Biochemist: The target is a YdhG-like domain-containing protein from Micrococcales: MTHGEQDVDEWLDLQTHDLIDGARAVRAAILRTVPDATESVKWQAPNFALDDDFATFSMRRPGTLQVILHTGAKPKPELPAIQVDDVGGRLKWASHNRAIVTFTSNQDVVESLPQFEKTVGAWVKSL

The starting nanobody, numbered sequentially, is: EVQLVESGGGLVQAGGSLRLFCAASGFLSARDWLAWLRQAPGKRREWVALIADEGVAIYADSVKDRFTISRDNAKNTVSLQMNSLKPEDTAIYFCARRGVGGGTLWGQGTQVTVSS

This is the structural model for those sequences.
Amino acid sequence: MTHGEQDVDEWLDLQTHDLIDGARAVRAAILRTVPDATESVKWQAPNFALDDDFATFSMRRPGTLQVILHTGAKPKPELPAIQVDDVGGRLKWASHNRAIVTFTSNQDVVESLPQFEKTVGAWVKSL
Amino acid sequence: EVQLVESGGGLVQAGGSLRLFCAASGFLSARDWLAWLRQAPGKRREWVALIADEGVAIYADSVKDRFTISRDNAKNTVSLQMNSLKPEDTAIYFCARRGVGGGTLWGQGTQVTVSS
Repeated sequence: MTHGEQDVDEWLDLQTHDLIDGARAVRAAILRTVPDATESVKWQAPNFALDDDFATFSMRRPGTLQVILHTGAKPKPELPAIQVDDVGGRLKWASHNRAIVTFTSNQDVVESLPQFEKTVGAWVKSL
Repeated sequence: EVQLVESGGGLVQAGGSLRLFCAASGFLSARDWLAWLRQAPGKRREWVALIADEGVAIYADSVKDRFTISRDNAKNTVSLQMNSLKPEDTAIYFCARRGVGGGTLWGQGTQVTVSS
């Protein structure tokens, strides 16, 4: 556990969310796709960073897991130009540098993992 | 070169149990994900269970609480314990490996037949 930060494993163990198993799988997918990433709990959810944050979970709604892909909060002269293929329309873009992936069941997670990993890899490569 | 070989299939009465095994000939990274999928006659192949690093497991809704996926990295094996079997579980079961970057390697499959 890093100083002043809650361990993501401990945070996940306390949750009773319908998709908690899916959330553990999605977390594992991010970490194996981006092995240099660090993780933390921010905004009461798992969060992932390289130089800056790039992915944050949202588990506020029962039965829904969201991963918010973003470019972090550090001041930047120009925001990164994100280059990802959105095959199948899984990304819901909130802005040019912020997109949301939504999972609605553990089966949805399993079926989506291959494309999700490609999307995360491309997102990170664009940063 | 990695090859995957499934075993443990067979004929079983409804309500019974089987344990499937998948052995890898060659190197498996601890970061490789291992899965069981199945294909019933006339249906597309579907995911049954997935195990990622160090015991993170996820199951299809149709088998949750009845099937358990396990991984033994020292023996390069993955197994699927199947309890409370139903006729609809009849299928060819495939072991699969997903490496980082999306590559998938498949076994040849093992037949499971559940009689009523």

How does it sit?

Structural biologist: Every structure and binding outcome here is computed, not measured. The nanobody lies against target helices. Its Trp33 rests on target Ala28, Ala29, Arg32 and Leu113, and its Ile58 on target Ala25, Asn106 and Val110. Its Arg98 forms a salt bridge with target Glu117. Each variant is compared with the incumbent, the best design so far.

Biochemist: Trp33Glu replaces that CDR1 ring. Is predicted binding up, down or flat?

Structural biologist: Sharply down, with no reliable pose. A carboxylate probably suits the target's alanines and leucine poorly.

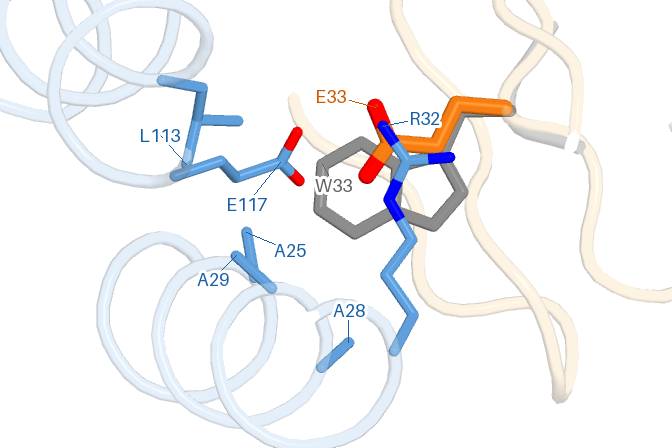
Trp33Glu overlaid on the earlier pose near target Ala28 and Leu113, with the old side chain gray, the new orange and target residues blue. Here and below, any dashes link polar atoms that lie close in one sampled model; the description keeps to bonds found in a majority of the models.

Biochemist: Consider Arg31Lys in CDR1, where the arginine has a backbone hydrogen bond with target Arg32. Does it raise, lower or preserve predicted binding?

Structural biologist: Preserves it. Lysine keeps the bond and the charge, but isn't adopted.

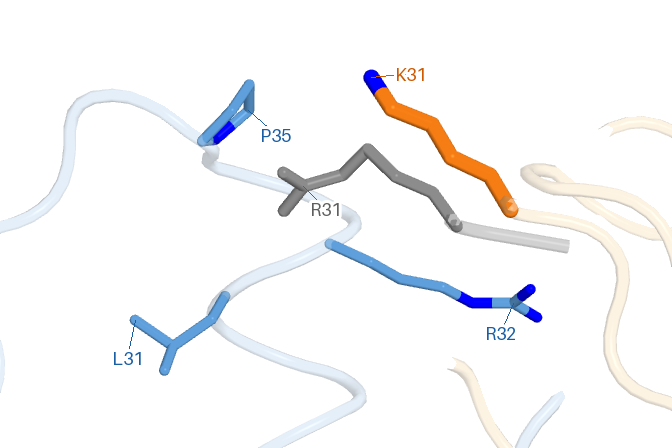
Arg31Lys beside target Leu31, Arg32 and Pro35.

Biochemist: Take Leu50Val, Ala52Asp and Ile58Val in CDR2, with Arg98Glu in CDR3. Leu50 grazes target Leu113, Ala52 has no steady partner, and Ile58 and Arg98 sit as described. Is the modelled complex stronger or weaker?

Structural biologist: Much weaker, with no dependable pose, so no single mutation can be blamed.

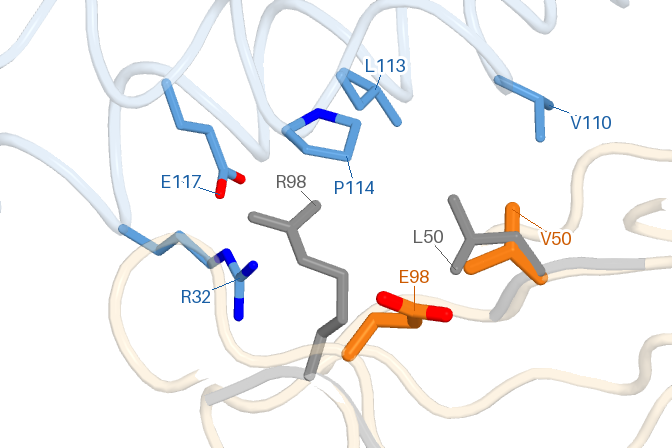
Arg98Glu and Leu50Val overlaid on the earlier pose near target Leu113 and Glu117.

Biochemist: Is predicted binding impaired by Arg31His, Trp33Leu and Ile58Arg, which change the bond partner of target Arg32 and both packing residues you described?

Structural biologist: Yes, severely, and the pose is uncertain. Losing the ring or putting charge near target Val110 could be responsible.

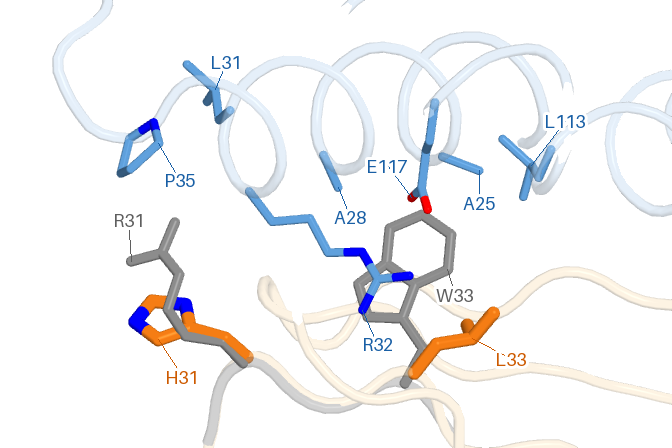
Trp33Leu and Arg31His overlaid on the earlier pose near target Ala28 and Arg32.

Biochemist: Arg31Tyr puts a ring at that backbone bond to target Arg32. Up, down or flat in the prediction?

Structural biologist: Down. The bond survives, and Trp33 even gains packing on target Ala25 and a hydrogen bond to target Glu117, so the contacts don't explain it.

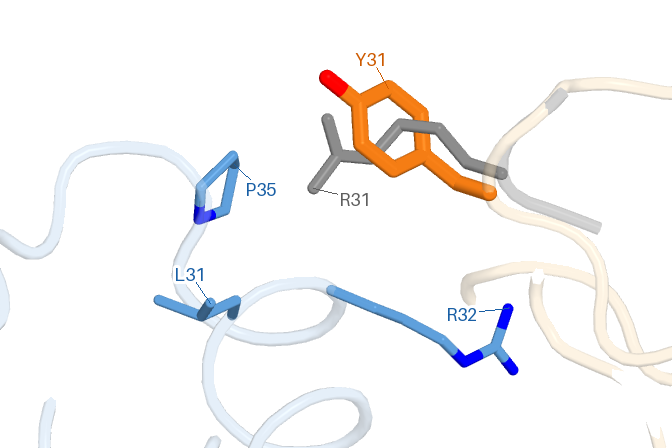
Arg31Tyr beside target Leu31, Arg32 and Pro35.

Biochemist: Consider Leu50Glu, where leucine just brushes target Leu113. What happens to predicted binding?

Structural biologist: It falls steeply, leaving no trustworthy pose. Even a slight contact may be a costly place to bury charge.

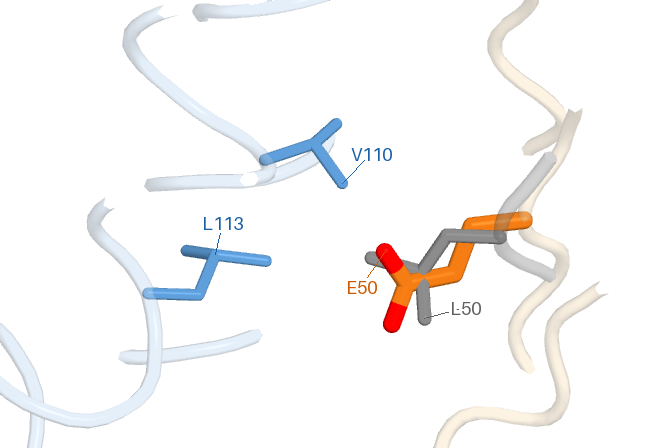
Leu50Glu near target Val110 and Leu113.

Biochemist: Now Arg31Lys, Ile58Leu and Arg98Glu. Arg31 and Arg98 have backbone bonds with target Arg32, Arg98 also meets target Pro114 and Glu117, and Ile58 covers target Ala25, Asn106 and Val110. A stronger or weaker modelled complex?

Structural biologist: Stronger, and this becomes the incumbent. Leu58 touches target Asp21, Asn106 and Val110, while the Gly101 backbone gains a bond to target Glu117. Glu98 keeps its backbone bond and loses the salt bridge, but may relieve repulsion from target Arg32.

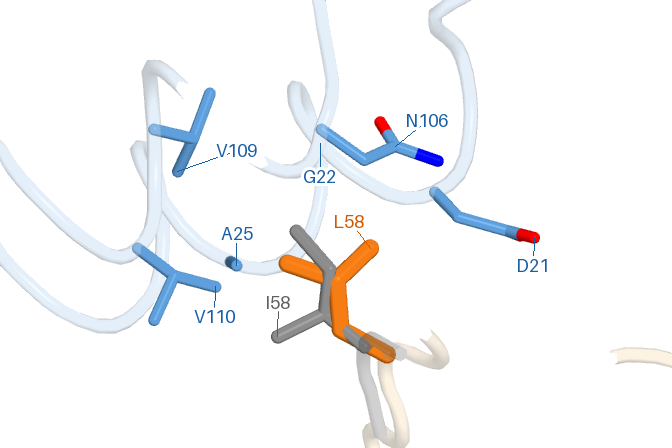
Ile58Leu among target Asp21, Ala25, Asn106 and Val110.

Biochemist: Do Lys31Ser, Trp33His, Ala52Val and Gly103Asp impair predicted binding? Lys31 bonds to target Arg32, Trp33 covers the target's alanine patch, and the others lack steady contacts.

Structural biologist: No, it's preserved, and the incumbent stays. Ser31 keeps the bond, His33 hydrogen-bonds to target Arg32 but leaves the patch, and Gly101 loses its bond. New packing, Val52 on target Ala25 and Ala28 and Leu50 on target Val110, may compensate.

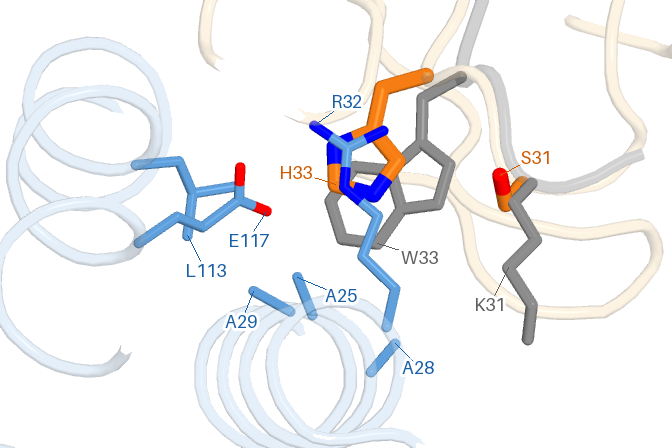
Trp33His and Lys31Ser near target Ala28, Ala29 and Arg32.

Biochemist: Trp33Glu, Glu98Lys, Gly99Leu and Gly101Ala change the ring on that patch and CDR3 residues with backbone bonds to target Arg32 and Glu117. Is predicted binding up, down or flat?

Structural biologist: Far down, without a credible pose. Trp33Glu was damaging alone and could account for it.

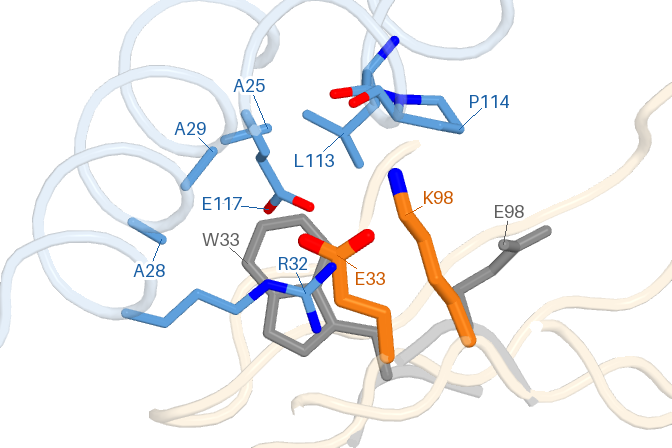
Trp33Glu and Glu98Lys overlaid on the earlier pose near target Arg32 and Glu117.

Biochemist: Consider reverting with Leu58Ile, where leucine touches target Asp21, Asn106 and Val110. Does that raise, lower or preserve predicted binding?

Structural biologist: Lowers it. Isoleucine keeps those partners, but Gly101 loses its bond to target Glu117. Branching next to the backbone may subtly shift how the nanobody sits.

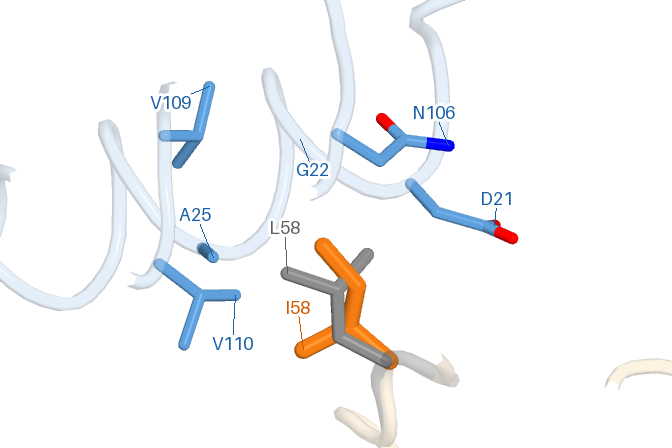
Leu58Ile among target Asp21, Asn106 and Val110.

Biochemist: Trp33Phe changes the ring on target Ala28, Ala29, Arg32 and Leu113. Does it strengthen or weaken the modelled complex?

Structural biologist: Strengthens it greatly, giving a new incumbent. Phenylalanine keeps those partners, and Leu50 now reaches target Val110. A compact, nonpolar ring probably lets the surfaces settle closer.

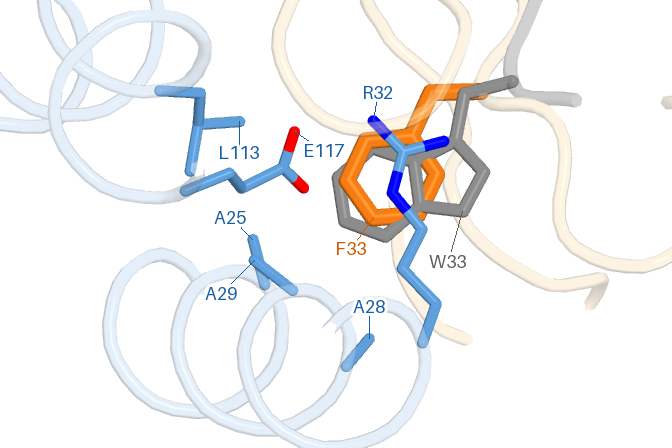
Trp33Phe against target Ala28, Ala29, Arg32 and Leu113.

Biochemist: Is predicted binding impaired by Asp32Glu, Leu50Met and Gly101Tyr? The nanobody's Asp32 grazes target Arg32, Leu50 meets target Val110, and Gly101 bonds to target Glu117.

Structural biologist: Yes, badly. Glu32 changes little, Met50 adds target Leu113, and Tyr101 lies on target Thr33, Glu117, Lys118 and Gly121. The backbone bond at 101 disappears, which may outweigh the extra packing.

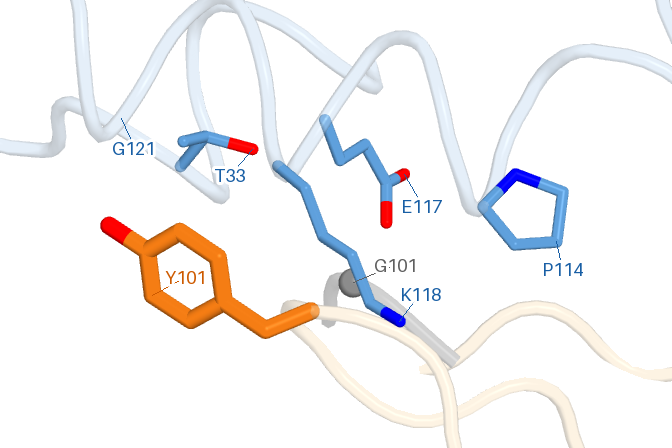
Gly101Tyr near target Thr33, Glu117, Lys118 and Gly121.

Biochemist: Glu98Tyr changes a residue with a backbone bond to target Arg32. Up, down or flat in the prediction?

Structural biologist: Flat, so the incumbent holds. The bond persists, while Lys31 loses packing on target Arg32. Negative charge at 98 seems unnecessary.

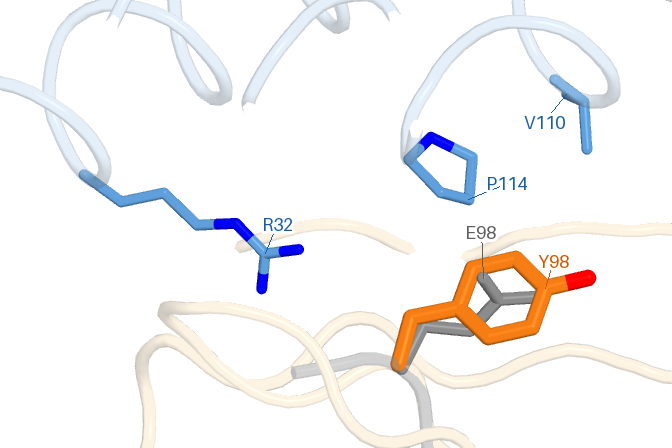
Glu98Tyr near target Arg32, Val110 and Pro114.

Biochemist: Consider Glu98Tyr with Val56Leu, Gly103Asp and Thr104Val. Glu98 has that bond, Val56 in CDR2 touches target Arg24 and Ala25, and the other two, in CDR3, lack steady partners. Is predicted binding raised, lowered or preserved?

Structural biologist: Raised, and all are carried forward. Tyr98 now also packs on target Val110, Leu113 and Pro114 and hydrogen-bonds to that valine's backbone. Val104 meets target Pro114, Leu56 keeps only target Arg24, and Asp103 stays free. Tyrosine alone was neutral, so the mutations may cooperate.

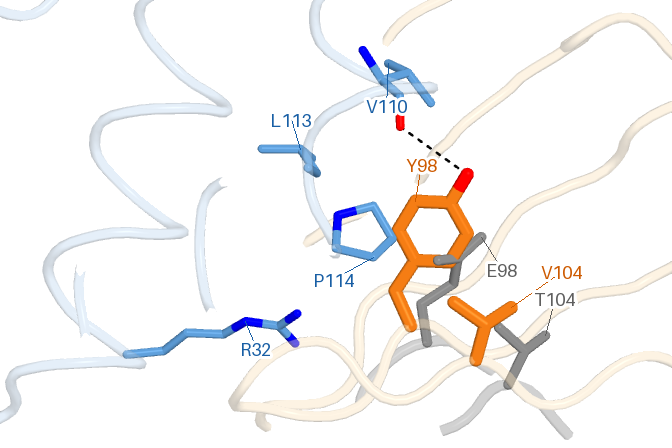
Glu98Tyr and Thr104Val near target Val110, Leu113 and Pro114.

Biochemist: Gly101Arg puts a positive charge where the backbone bonds to target Glu117. Is the modelled complex stronger or weaker?

Structural biologist: Weaker. No salt bridge forms, the bond goes, and arginine merely skims target Lys118. The loop may need glycine's flexibility to make that bond.

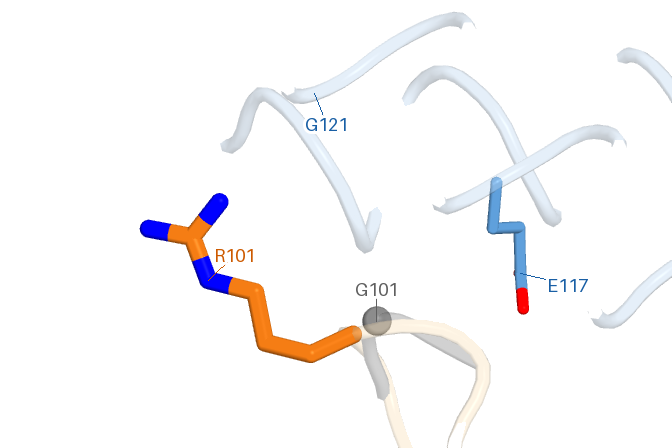
Gly101Arg near target Glu117 and Gly121.

Biochemist: Do Lys31Phe, Leu58Val and Gly101Ser impair predicted binding? Lys31 and Gly101 bond to target Arg32 and Glu117 respectively, and Leu58 now rests on target Asp21 and Ala25.

Structural biologist: Yes, heavily. Phe31 keeps its bond and Val58 trades target Ala25 for Asn106, but Ser101 loses its bond, and Tyr98 no longer bonds to target Val110. Each mutation resembles an earlier setback, so all may contribute.

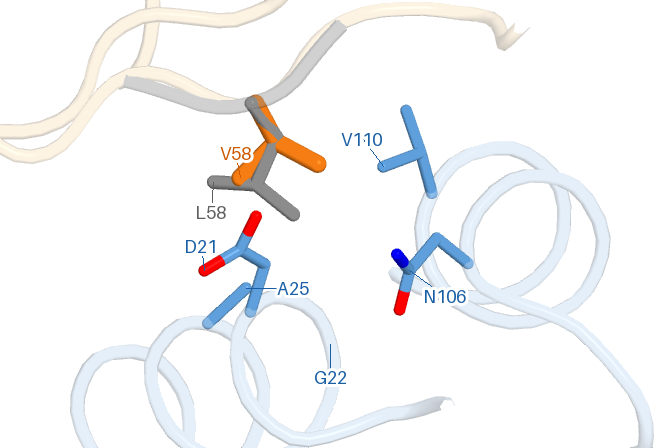
Leu58Val near target Asp21, Ala25 and Asn106.

Biochemist: Take Phe33Leu, Leu58Phe, Tyr98Val and Gly102Pro. Phe33 and Tyr98 flank target Leu113, Leu58 meets target Asp21 and Ala25, and Gly102 brushes target Pro114, Glu117 and Lys118. Is predicted binding up, down or flat?

Structural biologist: Far down, with no convincing pose. Removing both rings is a plausible cause, though proline could also distort CDR3.

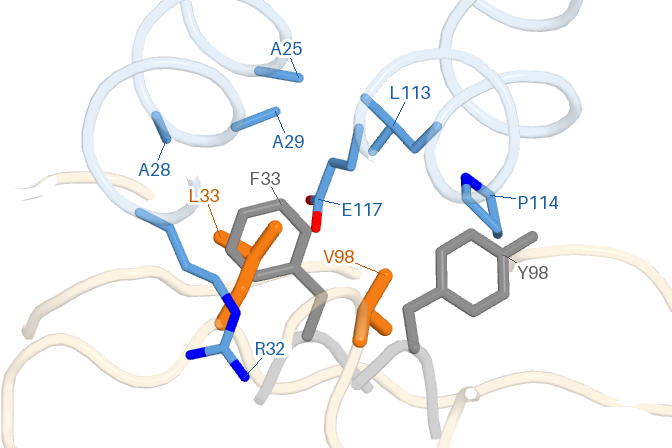
Phe33Leu and Tyr98Val near target Arg32, Leu113 and Pro114.

Biochemist: Consider Leu50Tyr, Leu58Phe, Gly101His and Val104Asn. The old residues meet target Val110, Asp21 and Ala25, Glu117, and Pro114, respectively. What happens to predicted binding?

Structural biologist: It drops greatly, and no reliable pose emerges. Larger rings may crowd the interface, but the effects can't be separated.

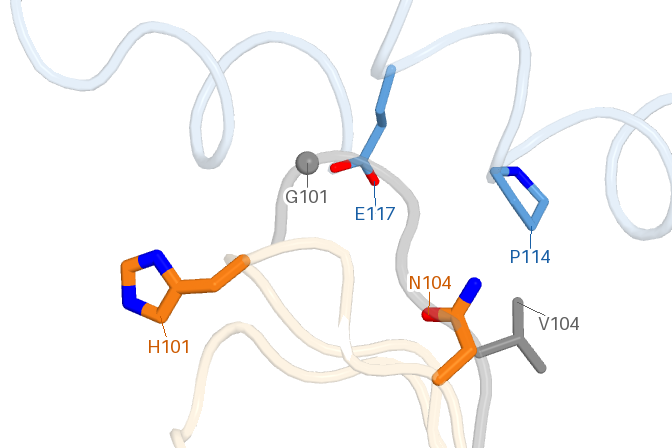
Gly101His and Val104Asn overlaid on the earlier pose near target Pro114 and Glu117.

Biochemist: Which design is best overall?

Structural biologist: The one carrying Arg31Lys, Trp33Phe, Val56Leu, Ile58Leu, Arg98Tyr, Gly103Asp and Thr104Val, confidently posed and predicted to bind far better than the start: EVQLVESGGGLVQAGGSLRLFCAASGFLSAKDFLAWLRQAPGKRREWVALIADEGLALYADSVKDRFTISRDNAKNTVSLQMNSLKPEDTAIYFCARYGVGGDVLWGQGTQVTVSS

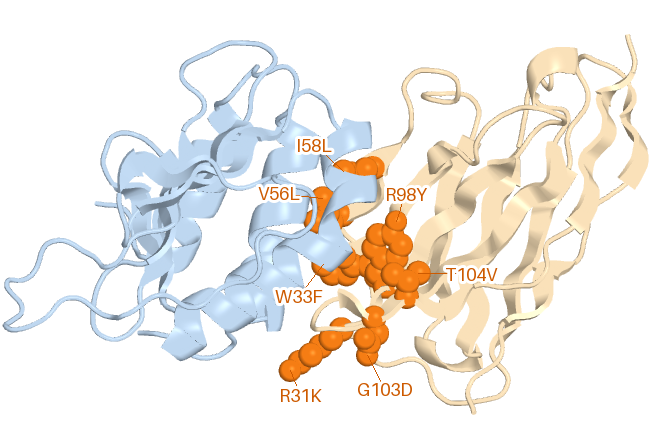
The final complex, target pale blue and nanobody pale orange, with changed side chains as orange spheres.

Biochemist: What does this target want from a binder?

Structural biologist: The predictions favor nonpolar packing framed by backbone hydrogen bonds. The clearest preferences are phenylalanine at 33, over target Ala28, Ala29, Arg32 and Leu113, and leucine rather than isoleucine at 58. Framework Trp47 and Leu50 cover target Val110, and Tyr98 with Val104 covers target Pro114, though that pair improved things only within a group. Positions 31, 98 and 99 make backbone bonds with target Arg32, and glycine at 101 preserves the one with target Glu117.

The predictions argue against glutamate at 33 or 50, tyrosine at 31, and replacing Gly101. Extra contacts or an opposite charge alone don't promise better modelled binding.